User: What chemical problem does this site on TusB, a sulfurtransferase complex subunit from Shewanella, pose for an antibody Fv?

Advisor: It mixes acidic side chains, amides, exposed loop backbone and a hydrophobic stretch of helix. A binder has to cover the nonpolar parts while replacing the water around the polar ones. Every effect on binding described here is a computational judgment, drawn from how a model rates a predicted structure of the interface, and nothing is measured.

User: The target sequence is: MNVLHHISTSTNQDNALAVCLAYVQQDDTIVLSGDAVYPLAQGLQQHDYLHQYSVKLIENDVVARGLSEHYQNHQLISYDEFVSLTLVHKKVISW

The starting Fv is: VH: QVQLQESGPGLVAPSQSLSITCTVSGFSLTSYRVNWVRQPPGKGLEWLGMISTYGITNYNSALKSRLSISKDNSKSQVFLKMNSLHTDDTARYYCARTALDALDYWGQGTTLTVSS VL: DIVLTQSPASLSASVGETVTITCRASGNAFGILAWYQQKQGKSPQLLVYYADLLADGVPSRFSGSGSGTQYSLKINSLQPEDFGSYYCQHSYYNKLTFGGGTKLEIK

Backbone model:
């Protein structure tokens, strides 16, 4: 089942990413928006989810936080592209 | 109603620079990313690079040193510049729009011949 | 970077036959694979995206499938207008790569 997982909070705010990663399937897509685009806090052992799964980041949120160089090799999408993604996935889960 | 159209010089001498313009209509450059793709005669498709909605560029690693992509959102135009042309750069050059990780609309392409 | 290997490089088939073209990715493509048809002298046209979703207006005799590193385009009941070249494509981060192409000739 192809599921779109949407995460909008940082690991300093809650455990949404950790819970999502416990349930995500290999062909699912993860979209990070808002504060979720901040890099993982120090002390979290590496779940290299950015390379293990299809992960997309909202470009506006990355640019607004000054993270463009950090994510120069990652897939950035517009909000319009995110809306289009929700239409082609069987299920959308916001964590 | 979505359209992309390339325009360029047609014939250029070796060592000179190429400038091609992609003019788009039916969508906004603030909503969709645009790619450049070329196809040498009788050969396959080669991705050259992309410009994001915020103007972040990414390029084919083998050509990166010679490529520059920019855009003007208000004129609905995307620009490709390639320096230090060689006869191997002879190709049809396309611009194409990204949708859902694919290229859903393509221009008709413009032919560049690099010849002395 | 992901490399796409298409096979066969060329094939011939008769009208009414079913053909399958394959695309192998050098690493997991996550179902992010598109197929294009290019008729001679024309721009490529999107046929399939996300491995198995047909683009608008594409006849139902076309179908895509696959996951991981192995993907296929199938054309049922081949028609004369189906001749041309076919390309697979993957998006990896903010880069795109194309397969080498498959030329389909109709007998």

Numbering runs sequentially along each chain, with no antibody scheme. What does heavy N58E/light F30Y do?

Advisor: This variant is predicted to bind more weakly than the start, which remains the current lead. Heavy 58, in CDR-H2, only grazes target Q72 either way. In CDR-L1, light F30 lies against target Q52, Y53 and S54; tyrosine adds a hydrogen bond to the H51 backbone but gives up Q52. Either mutation could be responsible.

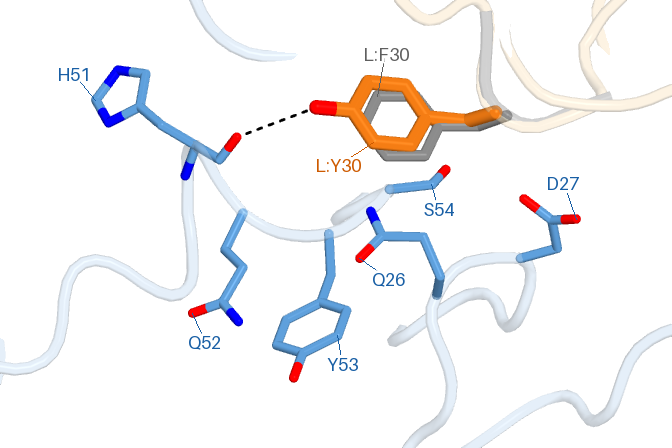
Light F30Y near target H51, Q52, Y53 and S54, with the old side chain gray, the new one orange and the target blue. Each close-up shows one of several predicted models, with close polar atoms joined by dashes; a bond that most other predictions lack is treated as absent in the text.

User: What about heavy Y54H/light S91V?

Advisor: Predicted binding is greatly improved, and this becomes the current lead. In CDR-H2, histidine keeps the tyrosine's packing on target E59, N60 and V63 and its hydrogen bond to N60, while adding side-chain and backbone bonds to E59. A compact polar ring plausibly suits that carboxylate. Light V91 in CDR-L3 just brushes target Q75, and heavy R33 gains a bond to Q75, so the credit cannot be assigned to one mutation.

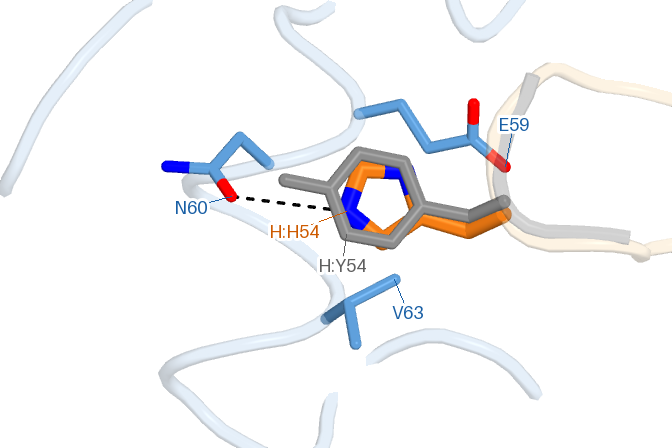
Heavy Y54H with target E59, N60 and V63.

User: And heavy I56M/light Y93L?

Advisor: It is far less likely to bind, by the model, and is dropped. In CDR-H2, methionine settles against target S68 and L76, which isoleucine only skims. In CDR-L3, however, leucine loses the tyrosine's hydrogen bond to target H51 and its packing on N73 and H74. Heavy H54 also loses a bond to E59. The lost contacts may outweigh the new packing.

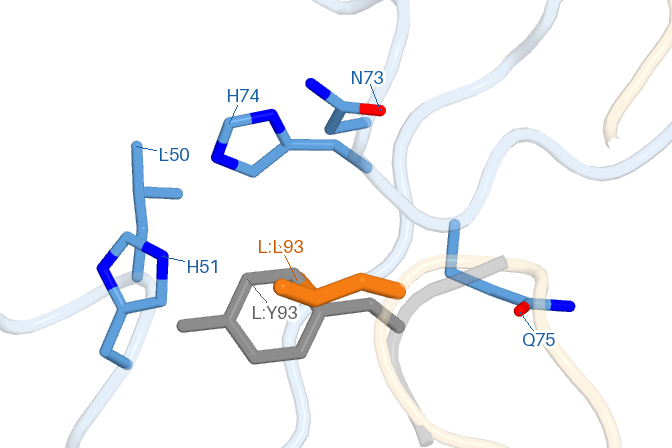
Light Y93L with target H51, N73 and H74.

User: How does heavy L100N/D101S, in CDR-H3, fare?

Advisor: It is expected to hurt badly, and the model cannot place the binder reliably. In the current lead, heavy L100 covers target S84, L85 and V88 on a helix, while heavy D101 forms a salt bridge with K56 and a hydrogen bond with Q75. The pair removes both a hydrophobic contact and a complementary charge.

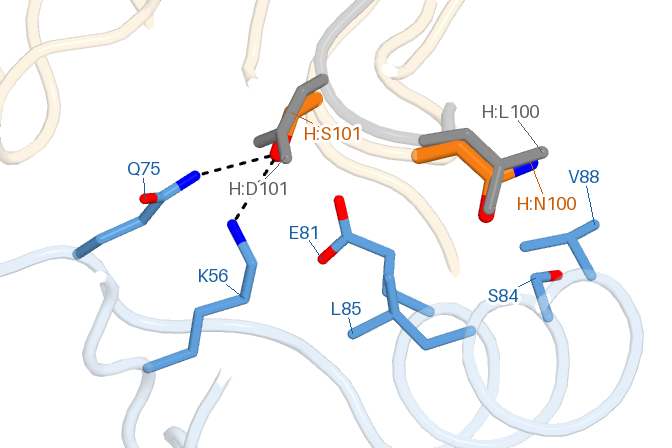
Heavy L100N/D101S with target K56, Q75, S84, L85 and V88.

User: What happens with light K95R?

Advisor: Predicted binding is essentially unchanged, so the current lead stands. This CDR-L3 lysine has no stable contact, and arginine, with the same charge, only just reaches target N73.

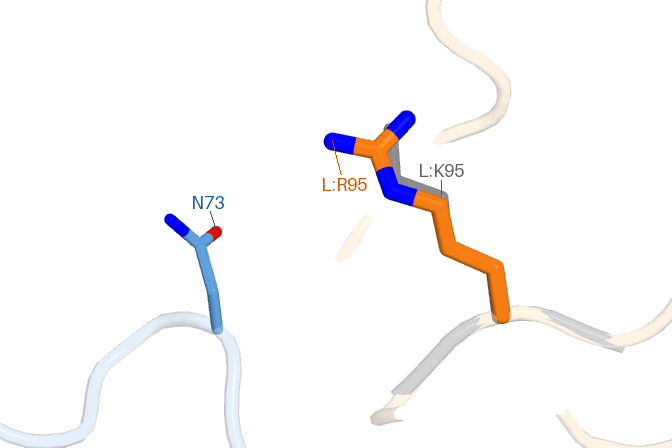
Light K95R beside target N73.

User: And heavy R33M, in CDR-H1?

Advisor: The variant is predicted to bind much more weakly. Arginine forms a salt bridge with target E81 and a hydrogen bond with Q75; methionine makes neither and merely grazes L76 and E81. Heavy N58 and light N94 also lose their bonds to the target Q72 backbone. A flexible, nonpolar side chain seems a poor match for these polar surroundings.

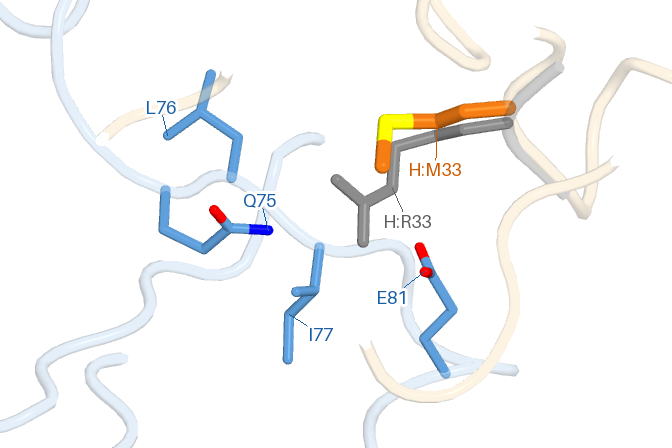
Heavy R33M with target Q75, L76 and E81.

User: What does heavy D101H do?

Advisor: Predicted binding is sharply reduced, and no dependable pose emerges. Histidine lacks the negative charge with which aspartate pairs with target K56, next to its bond to Q75. As a single mutation, this suggests that the small acid matters in its own right.

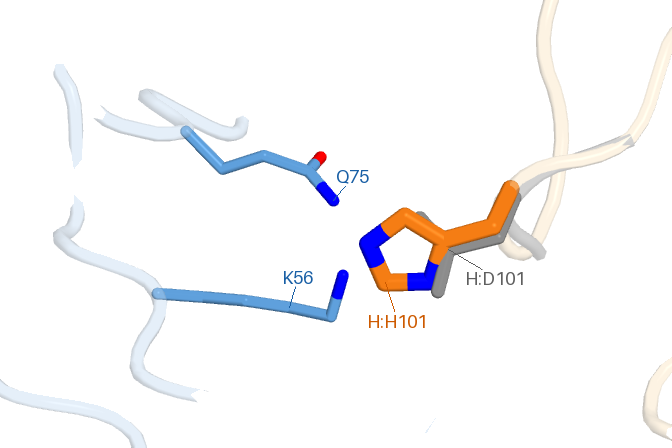
Heavy D101H, laid onto the earlier design's pose, with target K56 and Q75.

User: How about heavy I56V/light Y93F?

Advisor: This pair is expected to hurt considerably. Phenylalanine preserves the packing on target H51, N73 and H74 but has no hydroxyl to bond to H51. Valine withdraws from target V63, S68 and L76, and heavy R33 loses its bond to Q75. The hydroxyl may matter, but both light 93 substitutions so far come with a heavy 56 mutation.

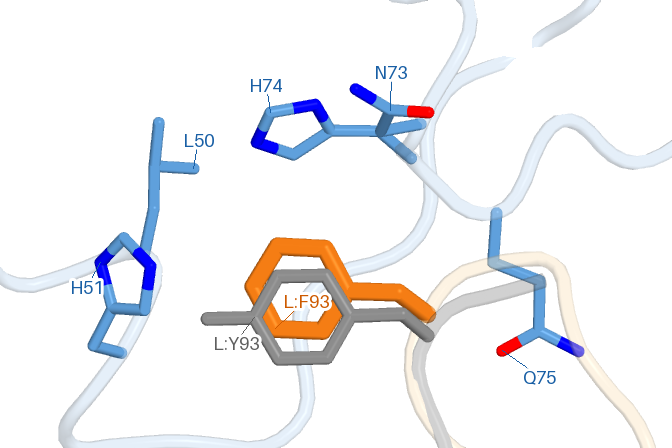
Light Y93F with target H51, N73 and H74.

User: And heavy R33W/light L53G?

Advisor: By the model, it is much less likely to bind, and its placement is uncertain. Tryptophan removes the charge that pairs with target E81, and glycine removes the CDR-L2 side chain resting on target M1. The indole may be too bulky, but without a trustworthy structure the cause stays open.

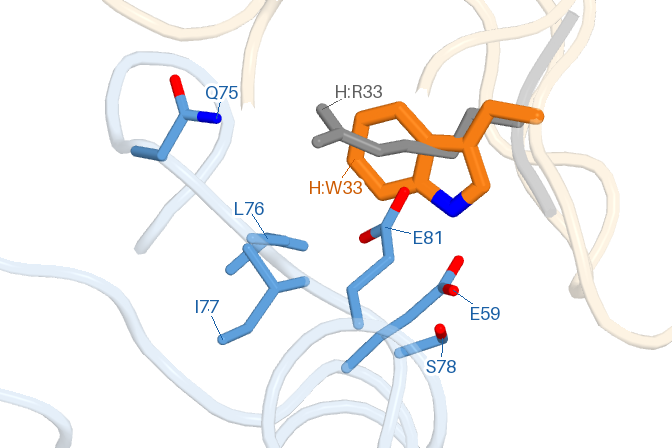
Heavy R33W with target E59, Q75, L76 and E81.

User: What about heavy N58R/light Y92Q?

Advisor: It is predicted to bind more tightly and becomes the current lead. Asparagine bonds to the target Q72 backbone; arginine lies along Q72 and bonds to the H74 backbone. A long hydrogen-bond donor plausibly suits the carbonyls of this loop. Light Q92 in CDR-L3 gains only faint contact with Q75. Nearby, heavy R33 trades its bond to Q75 for one to the L76 backbone, and heavy H54 loses a bond to E59. Neither mutation is tested alone.

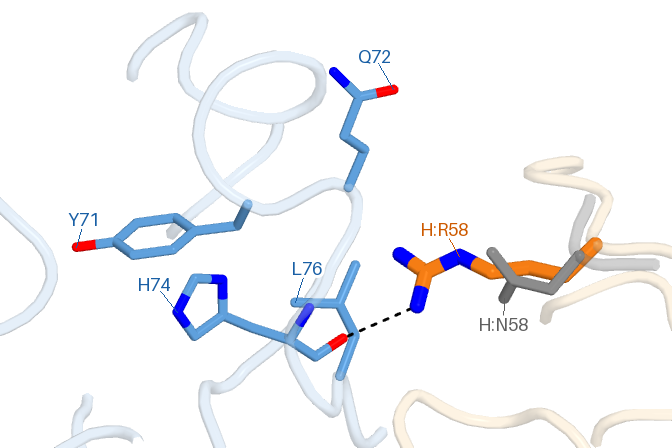
Heavy N58R with target Y71, Q72, H74 and L76.

User: How does light Y50I/N94T compare?

Advisor: Predicted binding is greatly reduced. In CDR-L2, light Y50 spreads over target M1, L85 and V88, whereas isoleucine scarcely reaches V88. In CDR-L3, threonine stays against target Q75 but loses the asparagine's bond to the L76 backbone. Both replacements probably lack reach, and heavy R58 loses its H74 bond too.

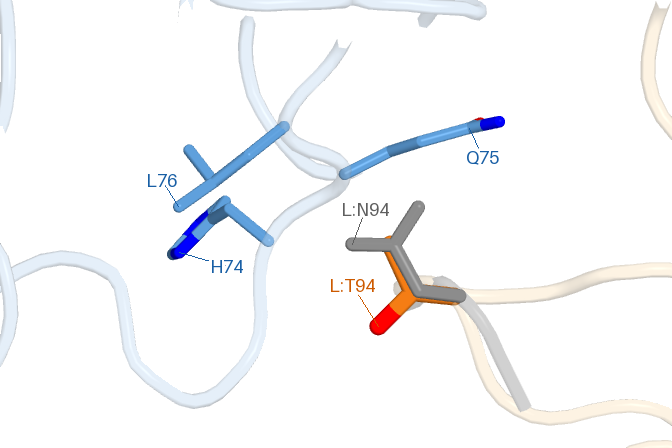
Light N94T with target H74, Q75 and L76.

User: And heavy L100G/light Y93L?

Advisor: The variant is predicted to bind far more weakly. Glycine abandons the packing on target S84, L85 and V88. Light L93 touches N73 and H74 this time, but again cannot hydrogen-bond to H51. Both losses echo earlier variants, though their shares cannot be separated.

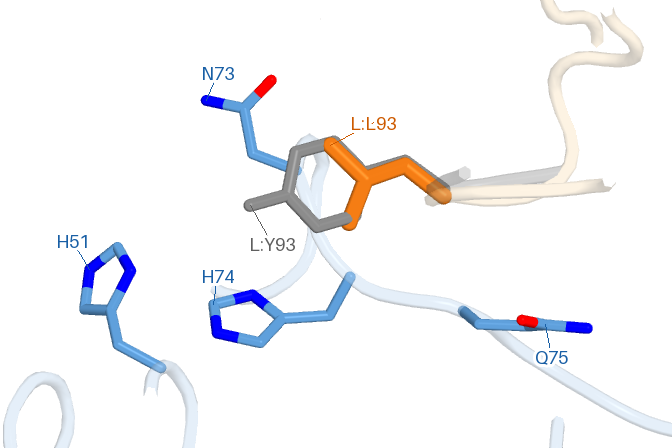
Light Y93L with target H51, N73, H74 and Q75.

User: What does light Y50F do?

Advisor: Predicted binding stays about level, and tyrosine is kept. Phenylalanine still covers target L85 and V88, although it loses M1 and heavy L100 slips off V88. The ring appears sufficient here without the hydroxyl.

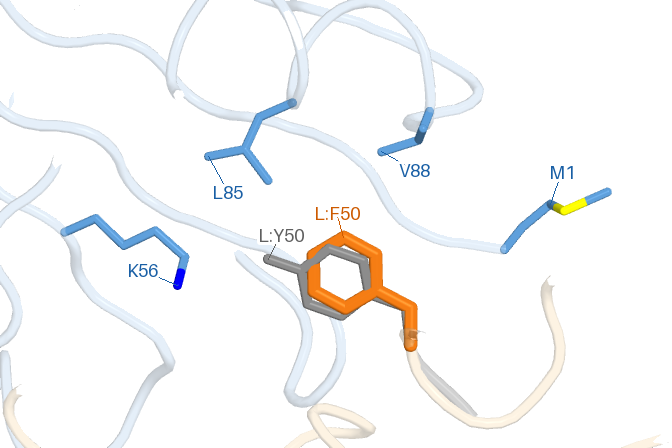
Light Y50F with target M1, L85 and V88.

User: What about heavy R33Y?

Advisor: It is expected to help, and becomes the current lead. The salt bridge to target E81 and the bond to the L76 backbone go, but tyrosine packs against E59, L76 and I77 and hydrogen-bonds to E59 and the S78 backbone. The heavy L100 backbone picks up a bond to E81. So positive charge is dispensable here. Tyrosine seems to combine packing with well-placed hydrogen bonds, which methionine cannot supply and the larger tryptophan may not position.

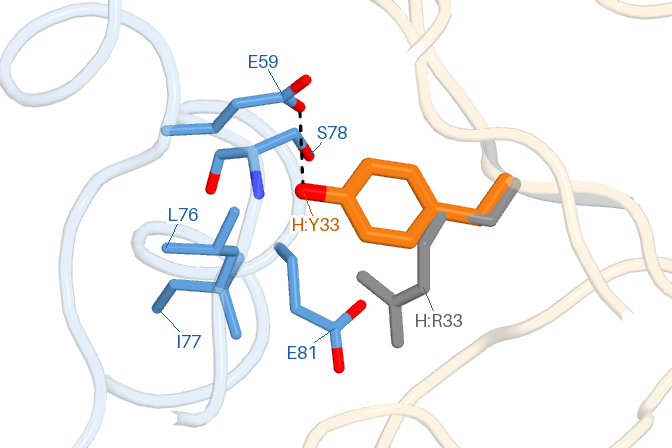
Heavy R33Y with target E59, L76, I77, S78 and E81.

User: And heavy S31N, in CDR-H1?

Advisor: Predicted binding is much the same, so serine stays. The backbone bond to target S78 survives, while the hydrogen bond to D80 gives way to packing, apparently an even trade.

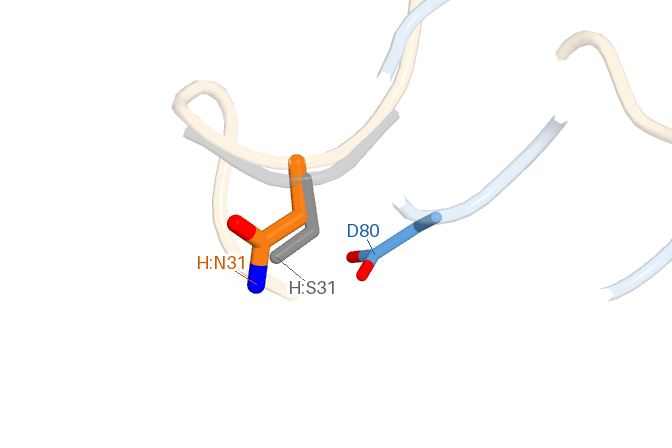
Heavy S31N beside target D80.

User: How does heavy D101Y/light N94R fare?

Advisor: It is far less likely to bind, by the model, and is not kept. Heavy D101 holds target K56 and Q75, despite the like charge of E81 nearby, and light N94 bonds to Q75 and the L76 backbone. With both replaced, the binder adopts a different pose: tyrosine meets target V3, Y23 and Q25, and arginine brushes residues around Q26. Those contacts probably reflect loss of the original fit.

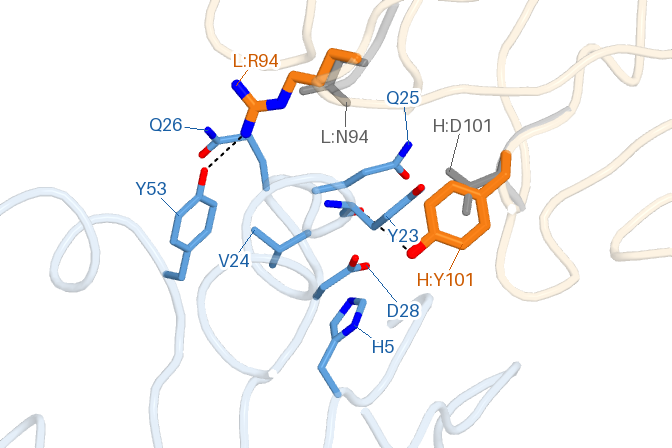
Heavy D101Y/light N94R, with the old binder laid onto the new pose, near target Y23, V24, Q25 and Q26.

User: Which design comes out best overall?

Advisor: The one carrying heavy R33Y/Y54H/N58R and light S91V/Y92Q. It is predicted to bind much more tightly than the start, with a confidently modelled interface.

Its sequence is: VH: QVQLQESGPGLVAPSQSLSITCTVSGFSLTSYYVNWVRQPPGKGLEWLGMISTHGITRYNSALKSRLSISKDNSKSQVFLKMNSLHTDDTARYYCARTALDALDYWGQGTTLTVSS VL: DIVLTQSPASLSASVGETVTITCRASGNAFGILAWYQQKQGKSPQLLVYYADLLADGVPSRFSGSGSGTQYSLKINSLQPEDFGSYYCQHVQYNKLTFGGGTKLEIK

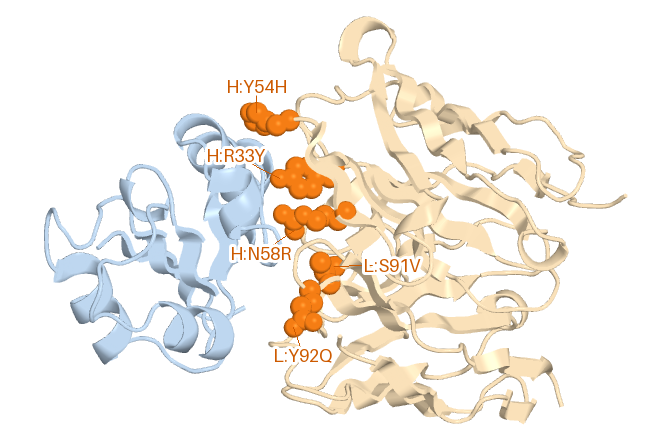
The whole final complex, with the target pale blue, the binder pale orange and side chains that differ from the start as orange spheres.

User: What does this target want from a binder?

Advisor: The predictions favor surrounding target E59 with hydrogen-bond partners: heavy Y33, S52, T53 and H54. They favor an aspartate at heavy 101 facing K56, and hydrophobic cover for the L85 and V88 helix from heavy L100 and an aromatic ring at light 50. Along the target loop from Y71 to L76, they favor side chains that both pack and hydrogen-bond: heavy R58, light N94 and light Y93, which also reaches H51. Heavy 31 and light 95 tolerate the conservative swaps tried.

The clearest things to avoid are methionine at heavy 33 and losing the acid at heavy 101. Paired mutations also argue, less directly, against shrinking heavy L100 or making it polar, removing the light Y93 hydroxyl or the light 50 ring, and replacing light N94.